The starting design is a nanobody, and it lies against the strands and neighbouring loops of its target, a MoaD/ThiS family protein from Sphingomonas chungangi. Structures and outcomes here all come from computation, and no affinity has been measured.

Target sequence: MKSIPWNDMAVLLVEAPGGREIAAEGTLRQMVNRIAARPPSEWHRFAISLPDRRVAPFAYENDDVVVLVDAIRRGADQPR

Starting nanobody sequence: EVQLVESGGGLVQAGGSLRLSCVASGITSPLYYMAWYRQPPGNERDWVATIFLPKIKYADSVKGRFTVSRDNAKNTLYLQMNSLEPEDTATYYCWDALQMIWGQGTLVTVSS

Structure prediction before any mutation:
């Protein structure tokens, strides 16, 4: 991922028996932090969609989620 | 399994109108988190409009000309396109943003 839109509107999705459900909404940063707070064995259950995004990517899933969590933990948060 | 099938595309002269349909099938999907995208020839997909009820949002380039609506009894999302311009020429795709499933697209060609 070359440029991660941390401040874009995002919706956290979770797998459920009847299909995906909305778990939360907020910024991409907030949704990634929610996933990161879970054990890594659970991350495959989550995806993130970007309802206002004008260009790809429009969603993150699977390996994308791992990349995003790694980025946030490596200090992709932007302290001033 | 959820499937989306778009229809209603075709050739239209500038200034004309078209209504696109996106029929959802499967065991899920109240149509409350859906979007329309378009891919002009030789370009990347570009956002057109999103329904995330109760909010509906439009790209600036189509605002005032395009309207999204739903018929839940028919599991159908509509895109009413008025005052069409040649730059609106594209393949239009329906996106179920909850299930993250794309339709196959319907081609709209606007001649000058």

Residues are numbered sequentially along each chain, without an antibody numbering scheme. In CDR1, the binder's Y33 rests on the target's V11, S49 and P51 and hydrogen bonds to S49. In CDR2, F52 covers the target's M9, V11, I22 and E25, T50 hydrogen bonds to the backbone of target P51, and K57 forms a salt bridge with target D52. CDR3 sets W95 against target A59, L98 and Q99 near target R20, and M100 beside target E61.

The framework also takes part. Its Y37, R45 and W102 gather around target F58, while Y37 and W47 hydrogen bond to the backbone of target R53 and R54, respectively. Each step makes substitutions in the binder and is compared with the current lead, which at first is this design.

What happens with A97V, which enlarges a CDR3 alanine that only grazes the target's L13 and S49? Predicted binding is weaker, and the starting design stays. The complex is too uncertain for new contacts to be read. Valine branches close to the backbone and may be awkward to fit in the loop as it stands.

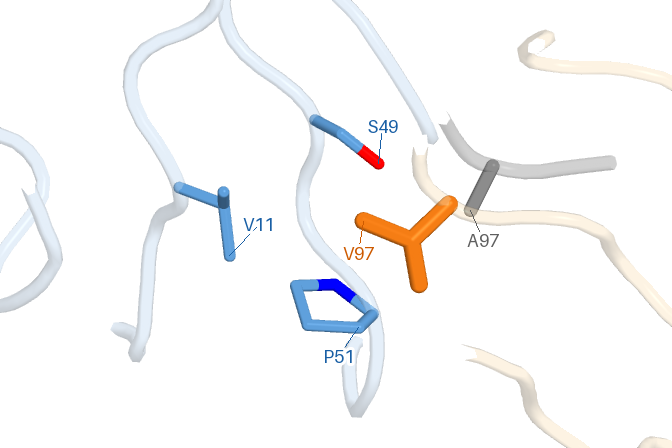
A97V is shown near target V11, S49 and P51, with the old side chain gray, the new one orange and target residues blue. Dashes in these pictures mark polar contacts in a single prediction; a bond that most other predictions lack is treated as absent in the text.

How does L98E fare, putting an acid in place of the CDR3 leucine that lies against target R20 and E21? It brings a large predicted loss, with no dependable placement of the binder. Glutamate could in principle pair with R20, but it gives up a nonpolar surface and brings negative charge near E21, both plausible costs.

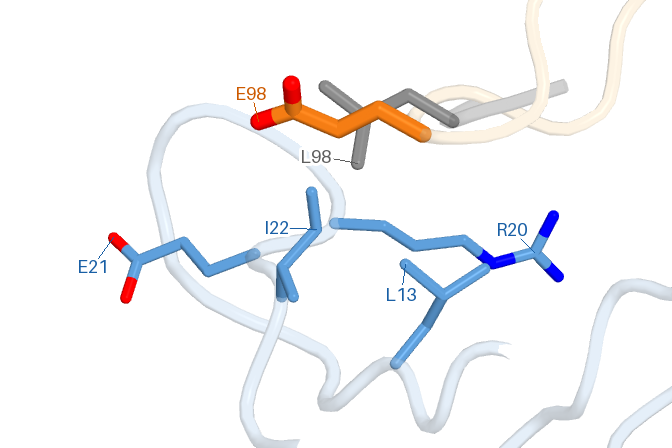
A close-up shows L98E with target L13, R20, E21 and I22.

What about Y32F/L98W, which takes the hydroxyl off a CDR1 tyrosine that brushes target I22 and swaps the leucine beside target R20 and E21 for tryptophan? Computed binding goes down sharply, and the arrangement of the chains is unresolved. The bulky indole may not fit, though this pair cannot tell us which substitution is responsible.

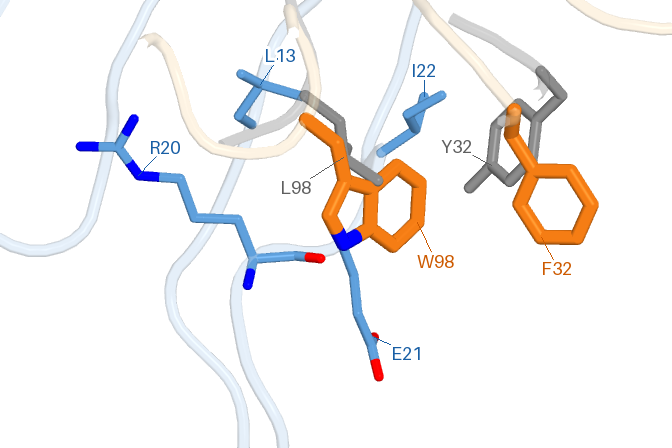
Y32F/L98W appears alongside target L13, R20, E21 and I22.

What does F52A do, trimming away the CDR2 ring that covers target M9, V11, I22 and E25? It is predicted to be harmful. No reliable complex emerges, but a methyl group probably cannot reach across this patch of the target's strands.

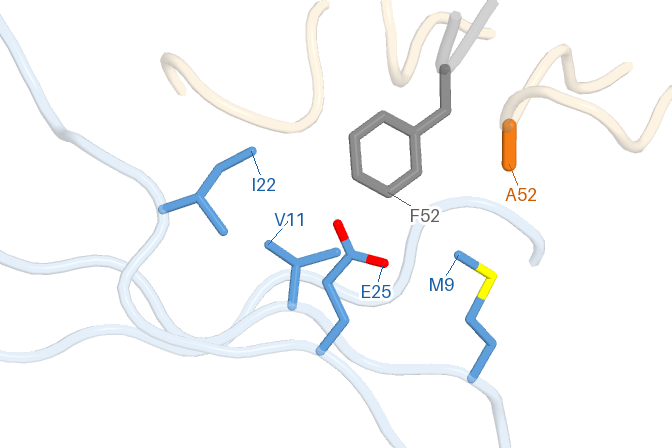
F52A is drawn with target M9, V11, I22 and E25.

Suppose we make Y33R/F52Y, putting a charge where the CDR1 tyrosine meets target V11, S49 and P51, and adding a hydroxyl to the ring over target M9, V11, I22 and E25: what follows? This variant is expected to be a much weaker binder, and its position on the target is uncertain. Both changes add polarity over partly nonpolar ground, and either could contribute.

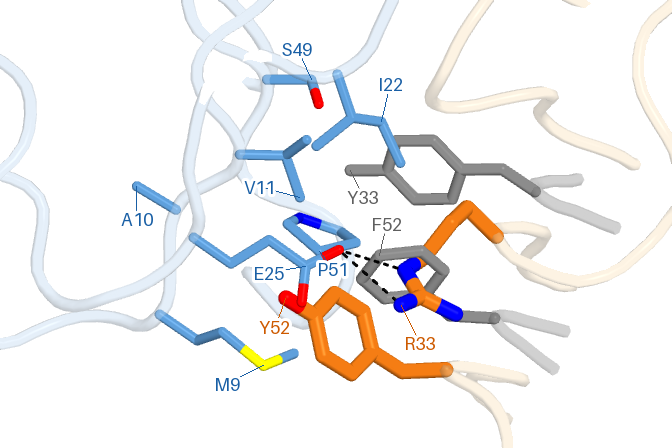
The view shows Y33R/F52Y with target M9, A10, V11, I22, E25, S49 and P51.

Where does M100N take us, replacing the CDR3 methionine that touches target L13, A47 and E61 with a shorter, polar residue? Predicted binding is stronger, and this becomes the current lead. N100 hydrogen bonds to target E61, and an amide plausibly suits that carboxylate better than methionine does.

The rest of the interface shifts too. The binder's D46 gains a salt bridge with target R54, W47 comes against target D52, and T50 hydrogen bonds to that same aspartate. Meanwhile L98 loses touch with target E21, and Q99 loses its hydrogen bonds to target R20. The benefit may therefore come from the overall reseating as well as from the new local bond.

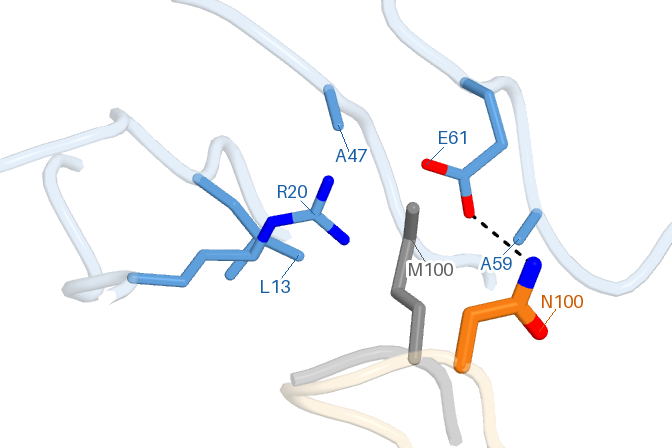
M100N is seen with target L13, R20, A47, A59 and E61.

What does Y33R do by itself in the new lead, removing the ring that rests on target V11, S49 and P51 and the hydrogen bond to S49? Computed binding falls steeply, leaving no trustworthy view of the contacts. A flexible, charged chain is probably a poor replacement for a flat ring over valine and proline. Y33R could thus account for the earlier loss with F52Y, whose own effect remains unknown.

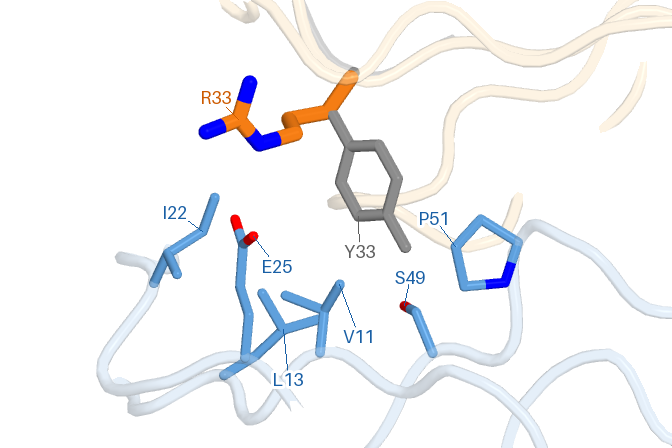
Y33R is shown among target V11, L13, I22, E25, S49 and P51.

And what of F52R, which puts arginine in place of the ring spanning target M9, V11, I22 and E25? The result is a predicted gain, so the current lead now carries F52R and M100N. The binder's R52 still lies against target V11 and I22, no longer reaches M9, and forms a salt bridge with E25. Elsewhere, L98 regains target E21 and W47 loses its packing against target R54. Arginine seems suited to this mixed patch, with a hydrocarbon stem for the nonpolar residues and a positive tip for the acid.

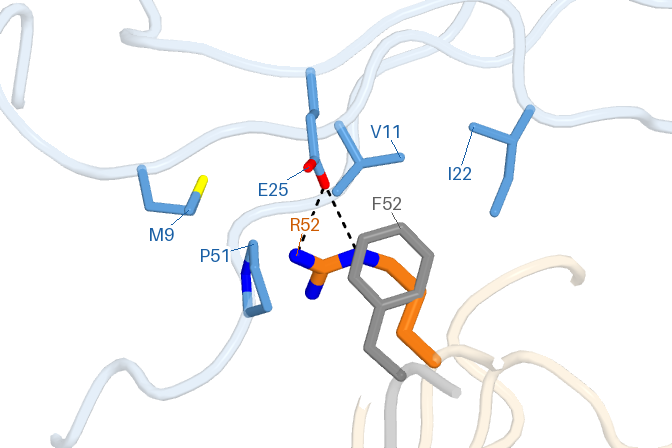
A close-up places F52R beside target M9, V11, I22, E25 and P51.

How does CDR3 respond to A97R/Q99D, which adds opposite charges at an alanine just brushing target L13 and S49 and a glutamine now only skimming target R20? Predicted binding is far weaker, and the binder cannot be placed with confidence. Arginine may be too large for the alanine's space, or aspartate may disturb the loop, but the two effects cannot be separated.

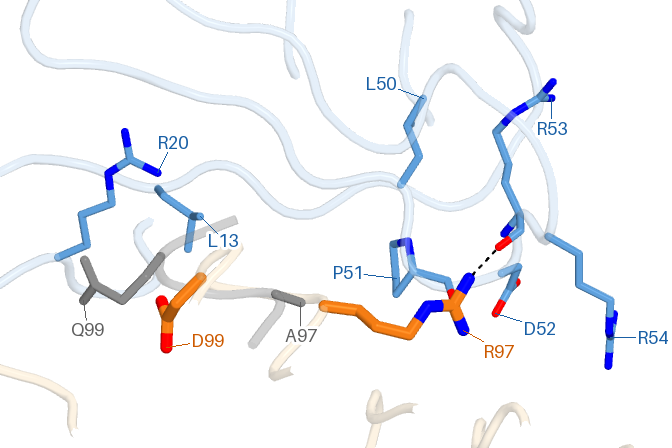
A97R/Q99D is drawn with target L13, R20, L50, P51, D52, R53 and R54.

What does A97V do in the current lead, where the alanine still makes only glancing contact with target L13 and S49? It is again predicted to be harmful, though now the contacts can be read. V97 makes a backbone hydrogen bond to target S49 and leans on P51, while W95 gains target P51 and L98 gains target I22. In exchange, Y32 leaves target I22, and Y33 loses both its packing and its hydrogen bond with target S49. CDR3 appears to gain at the expense of CDR1, and with these neighbours the trade does not seem to pay.

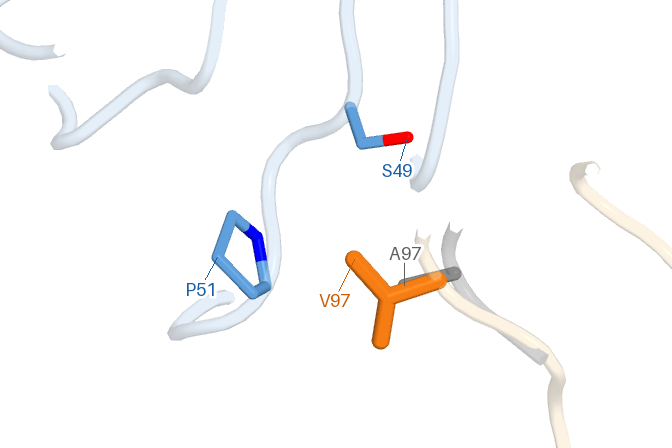
A97V appears next to target S49 and P51.

What should we expect from L98N, given that the leucine now has a backbone hydrogen bond to target R20 and lies against R20 and E21? The predicted loss is large, and no well-defined complex results. Asparagine is close to leucine in shape but polar, which suggests that this position needs nonpolar character.

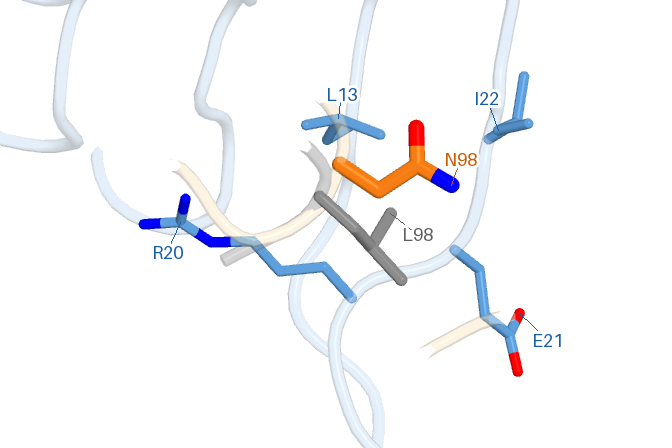
The view shows L98N with target L13, R20, E21 and I22.

What comes of Y32W, enlarging the CDR1 ring that lies against target I22 in the current lead? Computed binding goes down. W32 makes no lasting contact with the target, so the larger ring apparently fails to settle where the tyrosine sits.

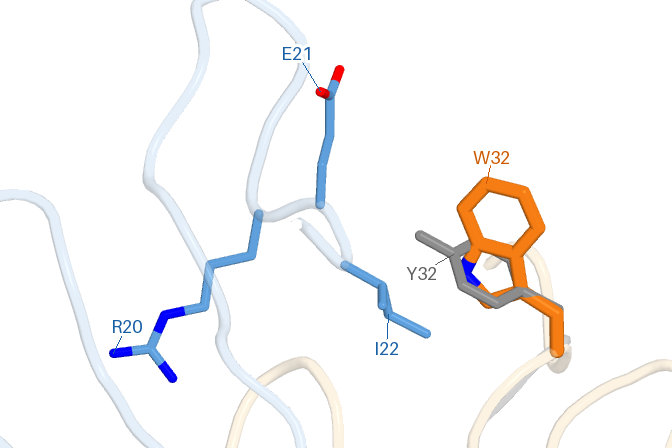
Y32W is seen near target R20, E21 and I22.

How about R52M, an uncharged chain in place of the arginine that touches target V11 and I22 and pairs with E25? This is expected to be a weaker binder. M52 keeps the contacts with V11 and I22 but has no salt bridge. Since little else changes, the comparison suggests that the charge pair is a real part of what arginine contributes.

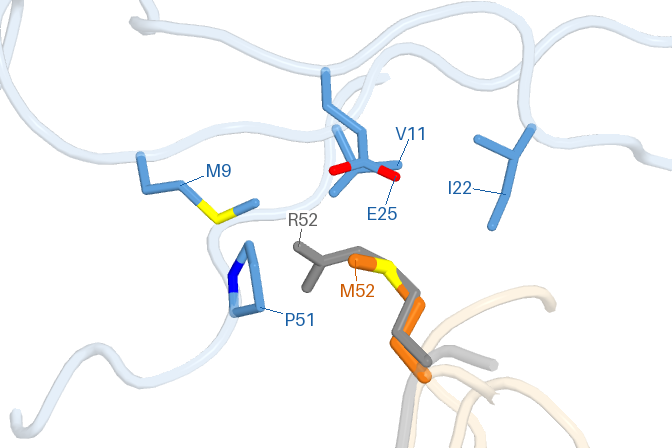
R52M is shown with target M9, V11, I22, E25 and P51.

What is the effect of L98T, a smaller, branched residue with a hydroxyl, at the leucine that lies along target R20 and E21 and bonds to R20 through its backbone? Predicted binding is much weaker. T98 keeps the backbone bond and the contact with R20 but loses E21. A97 gains a backbone hydrogen bond to target S49, while Y33 loses its bond to that serine and Y32 loses target I22. The backbone bond at 98 is evidently not enough, and threonine probably offers too little nonpolar surface.

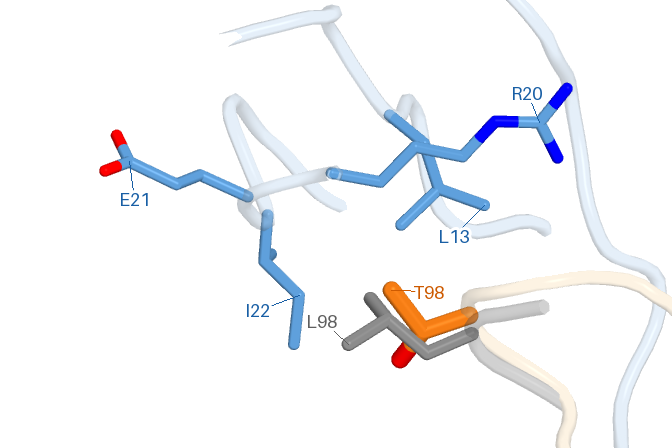
L98T is drawn beside target L13, R20, E21 and I22.

What about K55Y, at a CDR2 lysine that has no persistent contact with the target? It is predicted to be harmless but no help, and the current lead is kept. The tyrosine also stays clear of the target, which likely explains why such a different side chain matters so little.

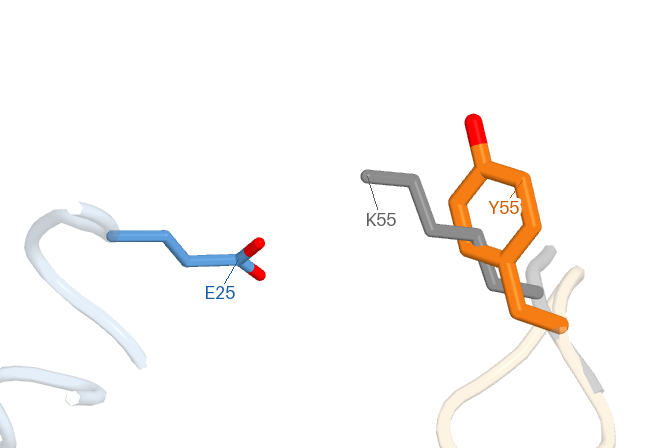
A close-up shows K55Y with target E25.

How does Y32W/L98Y fare, with larger rings replacing both the tyrosine on target I22 and the leucine on target R20 and E21? Computed binding drops a long way, and the docking is too uncertain to interpret. Y32W alone gives a smaller predicted loss, so tyrosine at 98 probably adds to the damage.

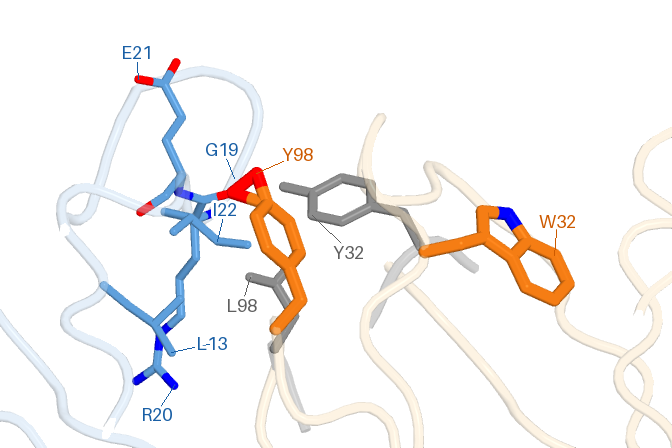
Y32W/L98Y appears with target L13, G19, R20, E21 and I22.

What happens with L98F, which keeps the residue against target R20 and E21 nonpolar but makes it aromatic? It is predicted to be very harmful, and the binder finds no clear seat. Being nonpolar seems insufficient here. A broad, rigid ring may not fit, as the paired substitutions with tryptophan and tyrosine also suggest.

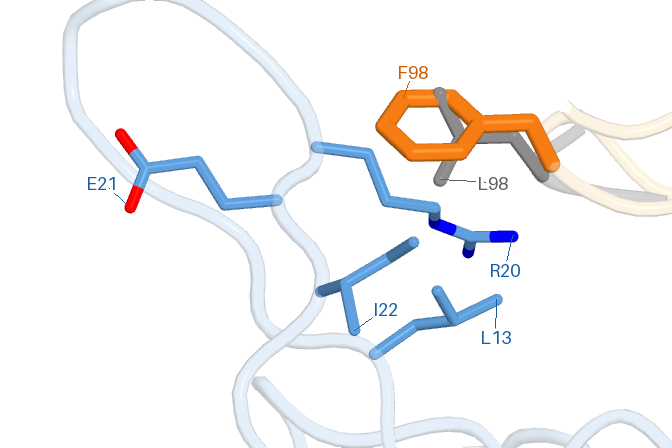
L98F is seen among target L13, R20, E21 and I22.

Where does R52H leave us, putting a short polar ring in place of the arginine that lies on target V11 and I22 and forms a salt bridge with E25? It leaves a large predicted loss. H52 touches I22 and E25 and hydrogen bonds to E25, but no longer reaches V11. Histidine is mostly uncharged at neutral pH, so it likely supplies neither the charge pair nor the nonpolar coverage that arginine, phenylalanine and methionine give V11.

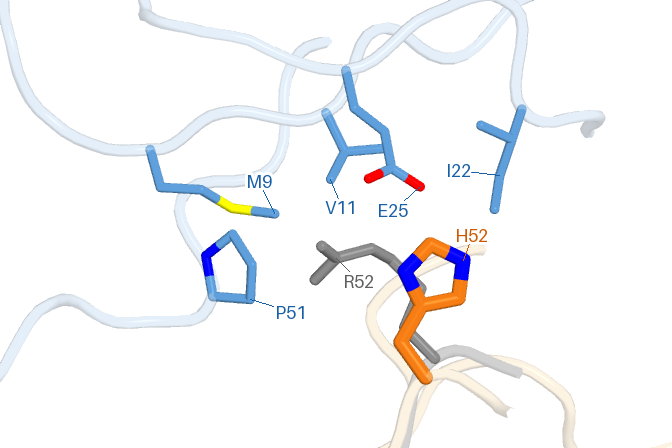
R52H is drawn with target M9, V11, I22, E25 and P51.

What does A97V/L98I do, changing both the alanine that grazes target L13 and S49 and the leucine that lies on target R20 and E21 with a backbone bond to R20? Predicted binding is stronger, and the pair is carried forward. V97 again makes a backbone hydrogen bond to target S49 and rests on P51. I98 keeps the backbone bond to target R20 and now nestles among L13, R20 and I22. W95 gains target S49 and P51, and W47 recovers target R54.

As with A97V alone, Y32 loses target I22 and Y33 loses target S49. That single substitution is a predicted loss in the same lead, so isoleucine tips the balance, perhaps because its branching fits between target L13 and I22. L98I is never tried alone, however, so we cannot say whether it needs the valine.

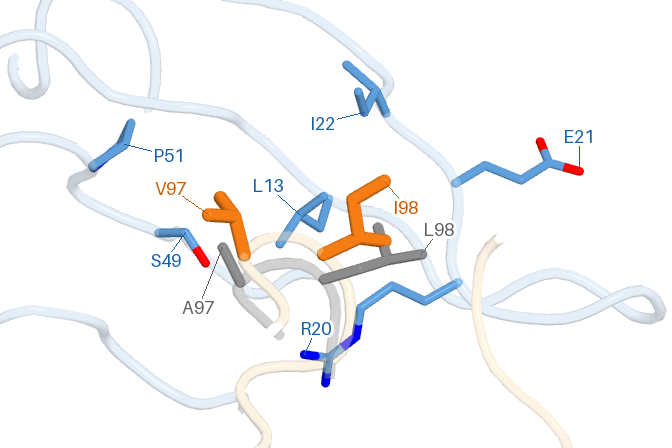
The view shows A97V/L98I with target L13, R20, E21, I22, S49 and P51.

The best design overall carries F52R/A97V/L98I/M100N. Its modelled interface is confident, and it is expected to be a much stronger binder than the starting design.

Final nanobody sequence: EVQLVESGGGLVQAGGSLRLSCVASGITSPLYYMAWYRQPPGNERDWVATIRLPKIKYADSVKGRFTVSRDNAKNTLYLQMNSLEPEDTATYYCWDVIQNIWGQGTLVTVSS

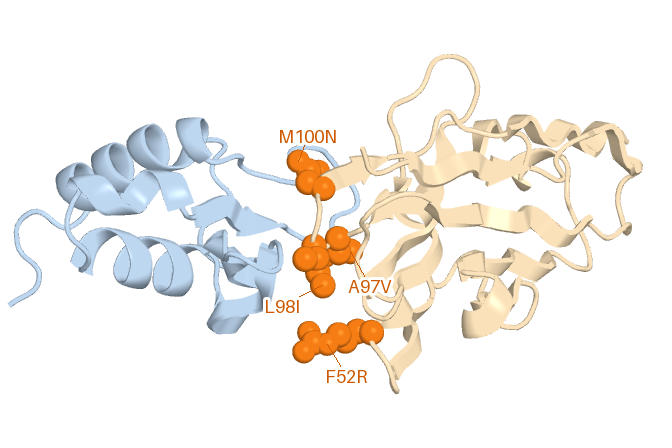
The whole final complex is shown with the target pale blue, the binder pale orange and the side chains that differ from the start as orange spheres.

So what does this target want? The predictions favor nonpolar cover for its V11, L13, I22 and P51. The binder supplies this with tyrosine at 33 and a medium-sized aliphatic residue at 98, best as isoleucine with valine at 97, a pair whose backbone also bonds to target S49 and R20. They favor polar partners for the target's acids as well, with a long, positive arginine at binder position 52 for E25 and a hydrogen-bonding asparagine at 100 for E61.

The final model also uses contacts that no step tests directly. The binder's Y37, R45, W95 and W102 surround target F58, its T50, K57 and W47 engage target D52, and its D46 pairs with target R54. Binder position 55 lies outside the interface and tolerates tyrosine.

The predictions argue against polar, charged or aromatic side chains at binder position 98, arginine at 33, tryptophan at 32, and the A97R/Q99D pair. At 52 they disfavor residues that are short or cannot form the salt bridge, and at 97 they disfavor valine while leucine remains at 98.